# Fitting a Minibinder to the Strands of a Galectin

The surface covered by the binder was a stretch of β-strands and adjoining loops on a galectin, where nonpolar side chains lay among charged ones. The starting design, an 88-residue helical minibinder, met it mainly through an N-terminal loop and its first helix. All structures and binding effects described here are computed, best read as informed estimates rather than measurements.

Target sequence: MCSLHHALSGMEEKDHKEKDGEYTGEIKGGLRPSMKLVVMGIINQKPKSIEVTVSRKPQEEETEADVGLHLKVTFTDKAIQRNARLDGKWGQGENTLSFFPFTAGEPFKMEIVCEHQQFRILVDGQPLCGFTHRLLPLASLTALRVIGDLQLTKVA

Starting binder sequence: LRDLLEDPVSDDPETRERNREGEVIYLKAMAKNGRHEERGREAFREIRAILRALGQPELLREAEELEAVFERNVRAERARRARRRAAQ

The predicted pose of the binder on its target:
């Protein structure tokens, strides 16, 4: 019955398992200012990339869905690229960072805060970067996708 | 009301259950290495408060046992950092 009790008793043997995480889900009613998306996970031991996508539709092919925020973490380059896809075309990417907050094998919490003019991205409580809105209206952003080299533990 | 504002994508029962299980996995990861001292203490404080409010004494005891592991690992990590600094 209580999944918390079950999970607490059974997890020690899996803490070094590497596997791809994947989530696709609906943002009910679409995004509005003051909403916050939360992604939590444990980064794999030898990660290559993690991608977070906020779009009108789950992204299956680039030609079918516009994207309000595509955030790609590349571990070899210690880079975090942000972009948007409007009318089938990717815009100019933004890659400026003050710090790279992700560490192989470590837990993290990412928050994507939807403000009136931008997405504000925090990792482990520290402001990381912003991304000025390119795809409007925000309410059309109804899909969240997370994929990459992590054990995904929470998406909200 | 507050749940609706804080959790826009976890509306169905299966997603809520998966998120609860994932929170435990996250807590175990925080406890395992001791490198997340401040965040870990806050996470354990929050889960203890929730479990008390829900009247779940067996789960509360298990969370307290995991918190003890966390605190031991925090002390071990502090000791490792101190040895590393002394070797520099």
């Amino acid at each position: 019955m209580c999944s918390l009790h079950h999970a607490l008793s059974g997890m020690e043997e899996k803490d070094h398992k590497e596997k791809d995480g994947e989530y696709t889900g609906e943002i009910k009613g679409g995004l509005r200012p003051s909403m916050k998306l939360v992604v939590m996970g444990i980064i794999n031991q030898k990660p290559k990339s993690i991608e977070v996508t906020v779009s009108r539709k789950p992204q299956e092919e680039e030609t079918e869905a516009d994207v309000g925020l595509h955030l790609k973490v590349t571990f070899t380059d210690k880079a975090i690229q942000r972009n948007a896809r409007l009318d089938g075309k990717w815009g100019q990417g933004e890659n400026t960072l003050s710090f790279f907050p992700f560490t192989a094998g470590e837990p993290f919490k990412m928050e994507i805060v939807c403000e009136h003019q931008q997405f504000r991205i925090l990792v482990d409580g520290q402001p990381l970067c912003g991304f000025t809105h390119r795809l409007l209206p925000l309410a059309s952003l109804t899909a969240l996708r997370v994929i990459g080299d992590l054990q995904l533990t929470k998406v909200a | 009301l507050r749940d609706l504002l804080e959790d826009p994508v976890s509306d169905d029962p299966e997603t809520r259950e998966r998120n609860r299980e994932g929170e435990v996995i996250y807590l175990k990861a925080m406890a395992k290495n001791g490198r997340h001292e401040e965040r870990g203490r806050e996470a354990f404080r929050e889960i203890r408060a929730i479990l008390r409010a829900l009247g779940q004494p067996e789960l509360l005891r298990e969370a307290e046992e995991l918190e003890a592991v966390f605190e031991r690992n925090v002390r071990a990590e502090r000791a490792r950092r101190a040895r590393r600094r002394a070797a520099q």

Each variant was made from the current lead, the best design up to that point. Mutations always refer to the binder.

## 1. L5E/V9I/R52E

Here L5E/V9I/R52E raised predicted binding. In the binder's N-terminal loop, V9 had rested against target I27 and A156, whereas I9 met L144, V155 and A156. Binder P8 also gained a main-chain hydrogen bond with target K28. Positions 5 and 52 made no lasting contact before or after. The larger isoleucine may have filled this nonpolar patch better, although its contribution was not isolated. The variant became the current lead.

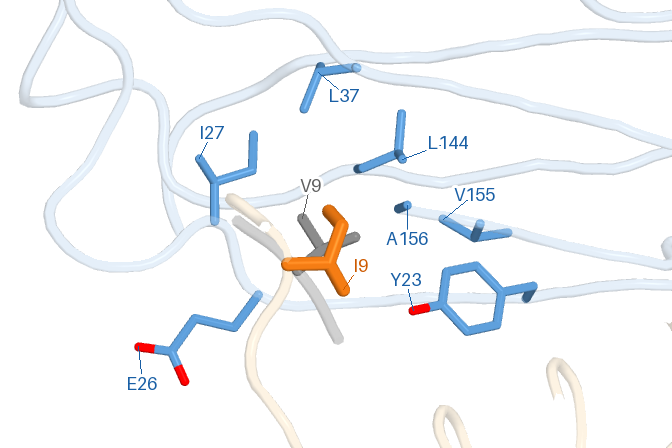
V9I beside target I27, L144, V155 and A156, with the old side chain gray, the new one orange and target residues blue. Only one of the repeated predictions is pictured each time, with dashes for its possible hydrogen bonds; the text goes by what most predictions agree on, which may be fewer bonds.

## 2. E21D/A29S

Predicted binding with E21D/A29S worsened. Both positions lay in helix 1. E21 had only grazed target S3, and D21 had no regular partner. S29 kept alanine's contacts with target I42 and P107, but placed a hydroxyl against nonpolar groups, a possible cost. Elsewhere, binder S10 gained a hydrogen bond to target E26, while packing against target L4, M35 and A156 was lost. The lead was unchanged.

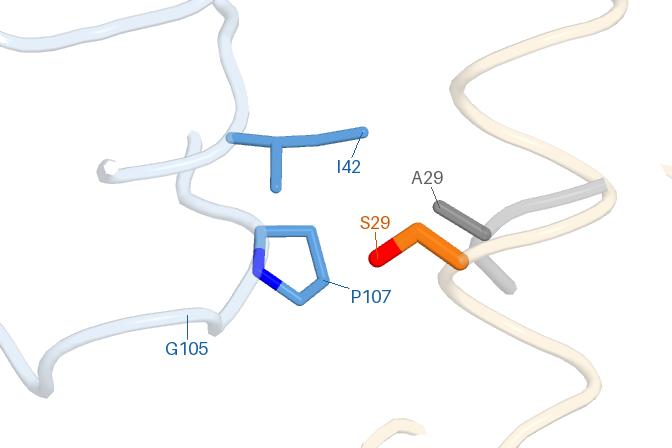
A29S with target I42, G105 and P107.

## 3. L1F/N19Q/E21D

L1F/N19Q/E21D, when placed in the current lead, shifted predicted binding sharply for the worse, and no reliable complex could be modelled. L1 had no consistent contact and E21 very little. N19, in helix 1, had lain against target K154 and hydrogen-bonded to the backbone of V155. Glutamine's extra methylene may have misplaced the amide, but the three mutations could not be separated. None was retained.

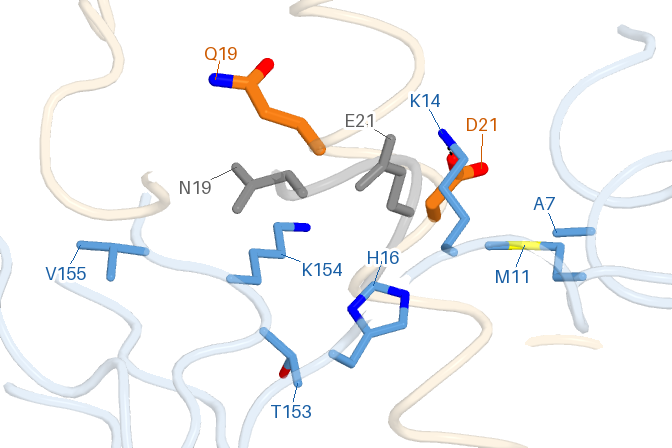
N19Q and E21D near target residues including T153, K154 and V155.

## 4. G22T

G22T was predicted to disfavor complex formation strongly, leaving the binder without a dependable placement. G22, in helix 1, had just brushed target T153. Glycine lets a helix approach another surface closely, and a β-branched threonine probably did not fit the gap. Glycine stayed.

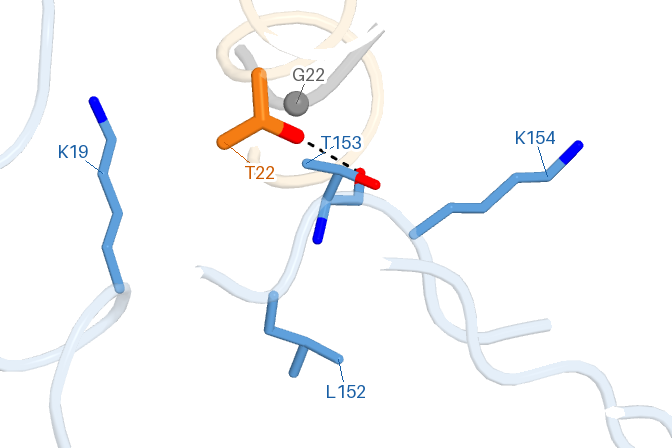
G22T with target K19, L152, T153 and K154.

## 5. P8W/R18E/K28E

P8W/R18E/K28E in the binder was expected to lower affinity for the target. W8 preserved the main-chain hydrogen bond to target K28 and the contact with M35, but traded L37 and A156 for K36. In helix 1, R18 had skimmed target Y23, L152 and T153, while E18 skimmed only T153. Binder residue 28 left target M11 and hydrogen-bonded to H5. The bulky indole may have unseated the loop, but the whole binder moved and no single cause could be assigned. The variant was set aside.

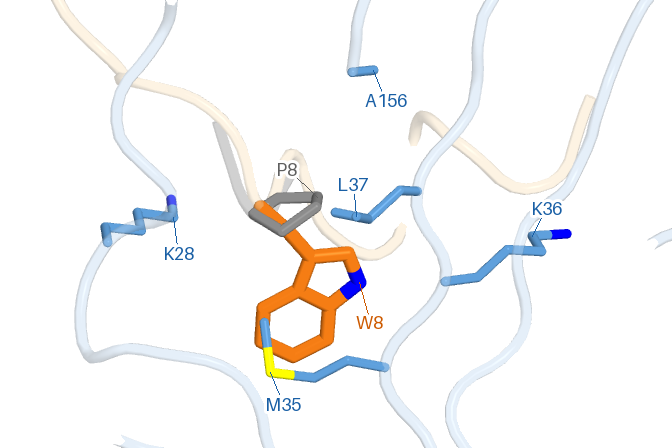
P8W with target K28, M35, K36, L37 and A156.

## 6. M30D

Here M30D greatly lowered predicted binding, and no credible bound arrangement emerged. M30, in helix 1, had rested on target P107. A proline ring offers nonpolar surface and no hydrogen-bond donor, so a short, charged aspartate would probably lose packing and pay for shedding water. The mutation was rejected.

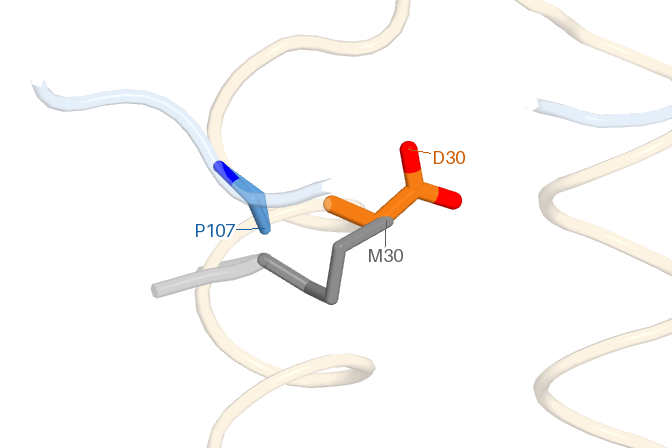
M30D beside target P107.

## 7. N19D/R20E

Predicted binding with N19D/R20E worsened markedly, and the complex could not be modelled with confidence. R20 had no stable partner, whereas its helix 1 neighbor N19 contacted target K154 and the V155 backbone. Aspartate has nearly the shape of asparagine but cannot donate a hydrogen bond. That loss may have outweighed any attraction to the lysine, though R20E could also have contributed. Neither mutation was kept.

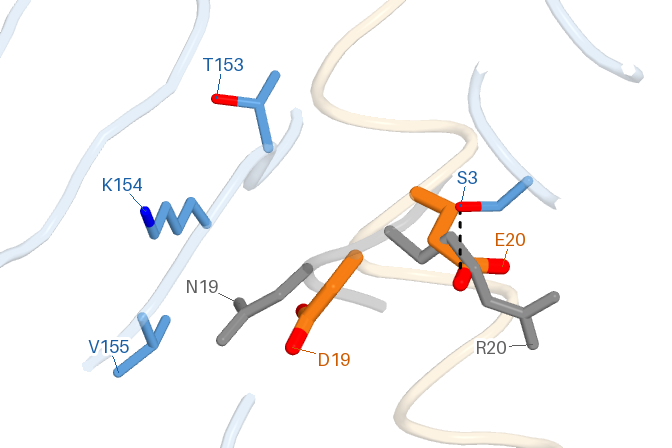
N19D and R20E with target S3, T153, K154 and V155.

## 8. M30Y

M30Y, when placed in the current lead, gave a large favorable shift in predicted binding. Tyrosine lay on target P107 as methionine had, and the binder settled into a different position. Binder Y26 gained contact with target F108, and E46 in helix 2 formed a salt bridge with target K109. Binder N33 lost its hydrogen bond to target E106, and binder H36 left P107.

Aromatic rings stack well on proline, which could explain why tyrosine suited a site where aspartate did not. The new contacts elsewhere may also have helped. This variant became the current lead.

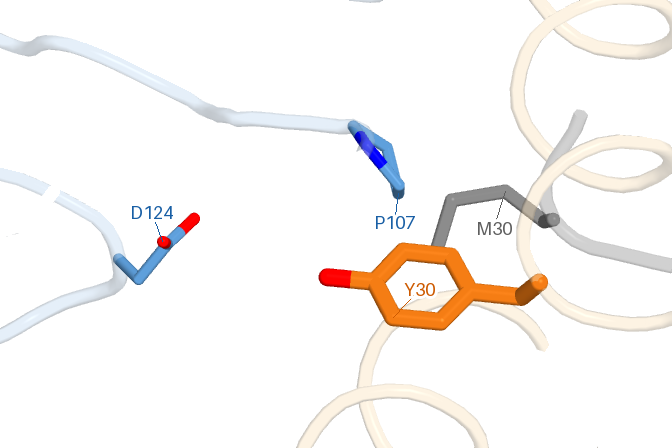
M30Y with target P107 and D124.

## 9. A68R

A68R was predicted to leave complex formation essentially unaffected. Position 68, in helix 3, engaged the target as neither alanine nor arginine, so the added charge presumably had little to act on. The lead kept alanine.

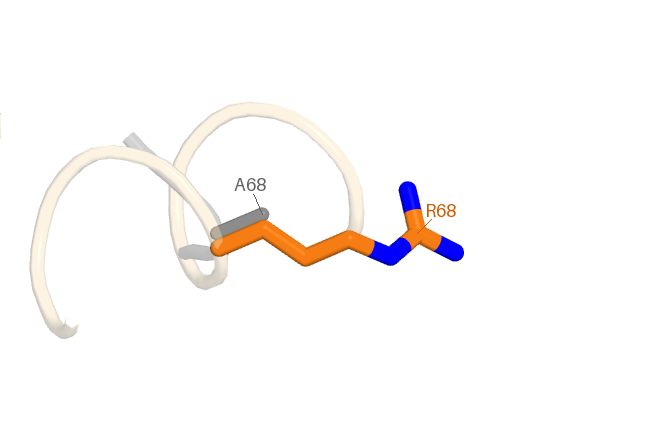
A68R, with no target residue near enough to be drawn.

## 10. P8E/E17R

P8E/E17R in the binder was expected to raise affinity for the target. Loop residue P8 had contacted target M35, L37 and A156 and made a main-chain hydrogen bond with K28. E8 kept only the A156 contact. Position 17, in helix 1, had no persistent partner in either form. Binder I9 lost target V155, and binder R20 came close to the similarly charged target K154. These contacts did not explain the gain. Both mutations passed into the new lead.

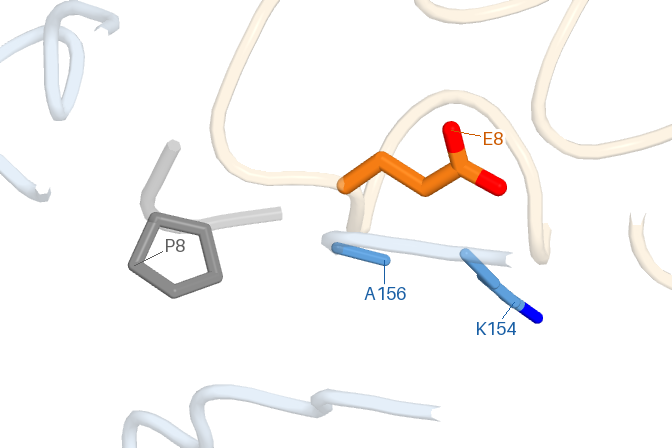
P8E near target K154 and A156, with the old binder laid onto the new pose.

## 11. S10F/E21A

Here S10F/E21A kept predicted binding about steady. S10 had only lightly met target Y23 and E26, whereas F10 reached from the loop across G25, E26, I27, L37, L144, V155 and A156. Position 21 remained uninvolved. Binder I9 gained target M35, binder T15 hydrogen-bonded to target Y23, and binder R20 moved away from target K154. The richer interface brought no net benefit, for reasons the contacts did not reveal, and the lead stood.

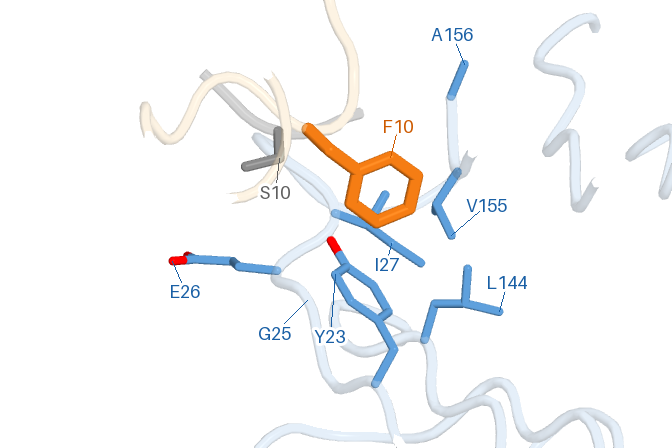
S10F among target residues including Y23, E26, I27, L144, V155 and A156.

## 12. E8P

Predicted binding with E8P worsened. The restored proline touched target M35 as well as A156, and binder R20 no longer approached target K154, so the contacts gave no reason for the decline. This reversal did isolate position 8, showing that glutamate was preferred to proline with R17 present. Its charge or greater backbone freedom may have mattered. E8 was retained.

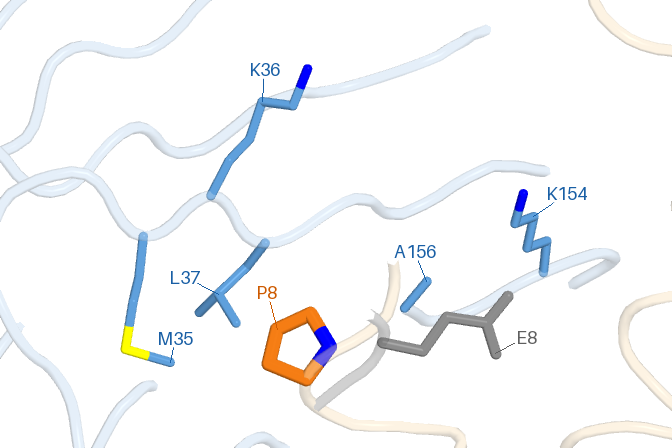
E8P with target M35, K36, L37, K154 and A156.

## 13. N19L

N19L, when placed in the current lead, shifted predicted binding unfavorably. Leucine lay against target Y23, L152, T153 and V155, but gave up the K154 contact and the hydrogen bond to the V155 backbone. The binder moved, its loop gaining main-chain hydrogen bonds with target E26 and K28 while D11 lost its salt bridge to that lysine. Together with the variants carrying glutamine and aspartate, this suggested that position 19 needed an amide of just asparagine's reach. N19 remained.

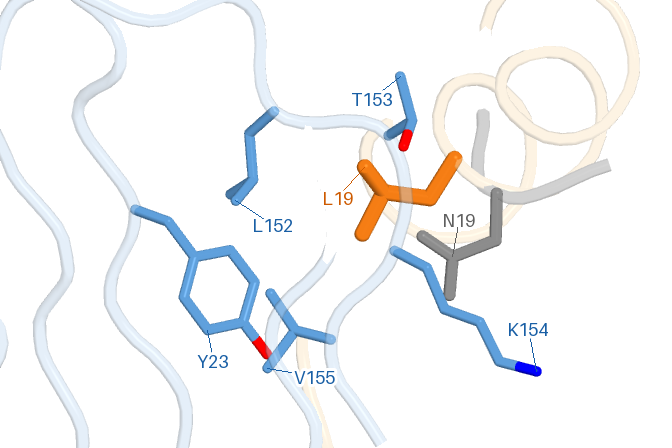
N19L with target Y23, L152, T153, K154 and V155, the old binder laid onto the new pose.

## 14. R20K/Y30W/R35K

R20K/Y30W/R35K was predicted to disfavor complex formation strongly. K20 no longer approached target K154, and K35, in the loop after helix 1, lost arginine's slight contact with target E106. W30 still lay on target P107, but the binder was displaced. The larger ring may have fitted less well than tyrosine, although either lysine could have shared the blame. The lead was unchanged.

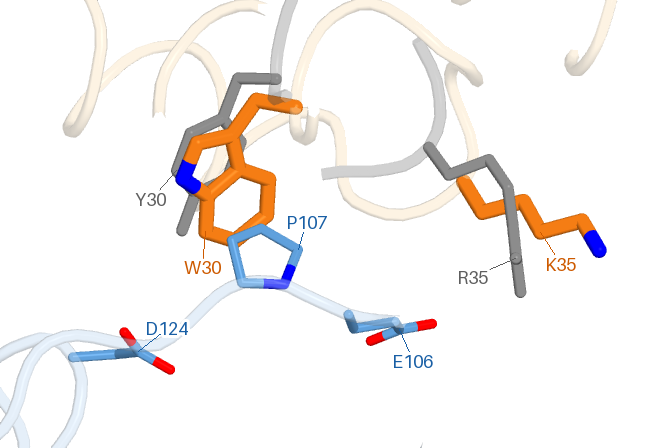
Y30W and R35K with target E106, P107 and D124.

## 15. I25L

I25L in the binder was expected to lower affinity for the target substantially. I25, in helix 1, had packed against target T153, while leucine made only glancing contact with D15, I42, Q151 and T153. New contacts from binder K28 to target L8 and M11, and from binder L66 to L8, did not compensate. Since the two side chains are isomers, the position of the branch probably determined the fit. Isoleucine was kept.

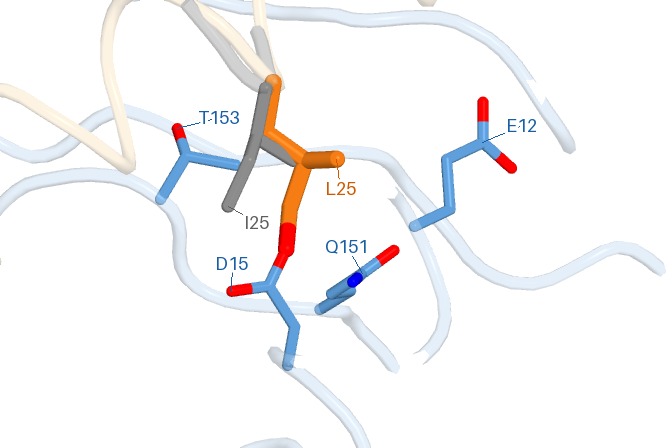
I25L with target E12, D15, Q151 and T153.

## The final design

The best design was variant 10, which carried L5E, P8E, V9I, E17R, M30Y and R52E. Its complex was modelled with confidence, and its predicted binding was far better than that of the starting design.

Final binder sequence: LRDLEEDEISDDPETRRRNREGEVIYLKAYAKNGRHEERGREAFREIRAILEALGQPELLREAEELEAVFERNVRAERARRARRRAAQ

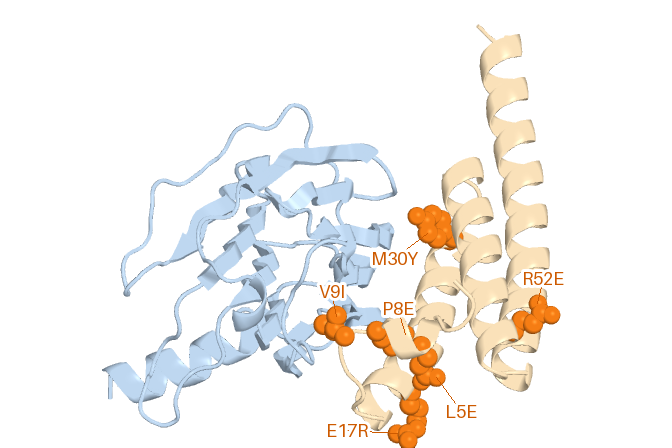
The final complex, with the target pale blue, the binder pale orange and side chains that differ from the start shown as orange spheres.

## What this target wants from a binder

The predictions favored nonpolar and aromatic side chains around target P107: binder Y30 on the proline itself, A29 reaching to I42, and Y26 extending to M40 and F108. Tyrosine at position 30 gave the clearest single gain. Near the target's C-terminal strand, they favored asparagine at 19 for the V155 backbone, and glycine at 22 and isoleucine at 25 against T153. In the loop, E8 was preferred to proline, and I9 covered target I27, L37, L144 and A156 while its backbone bonded to K28.

Polar pairs completed the modelled interface, though none was tested directly. Binder D11, E23 and E46 met target K28, K154 and K109, respectively, and binder H36 and R39 met target E106 and D124.

The predictions argued against aspartate on P107, threonine in place of G22, leucine in place of I25, and replacing N19. Serine at 29 and tryptophan at 8 or 30 were suspect, but appeared only alongside other mutations. Side chains that preserved the close fit of helix 1 were favored, and additional contacts alone were a poor guide to predicted binding.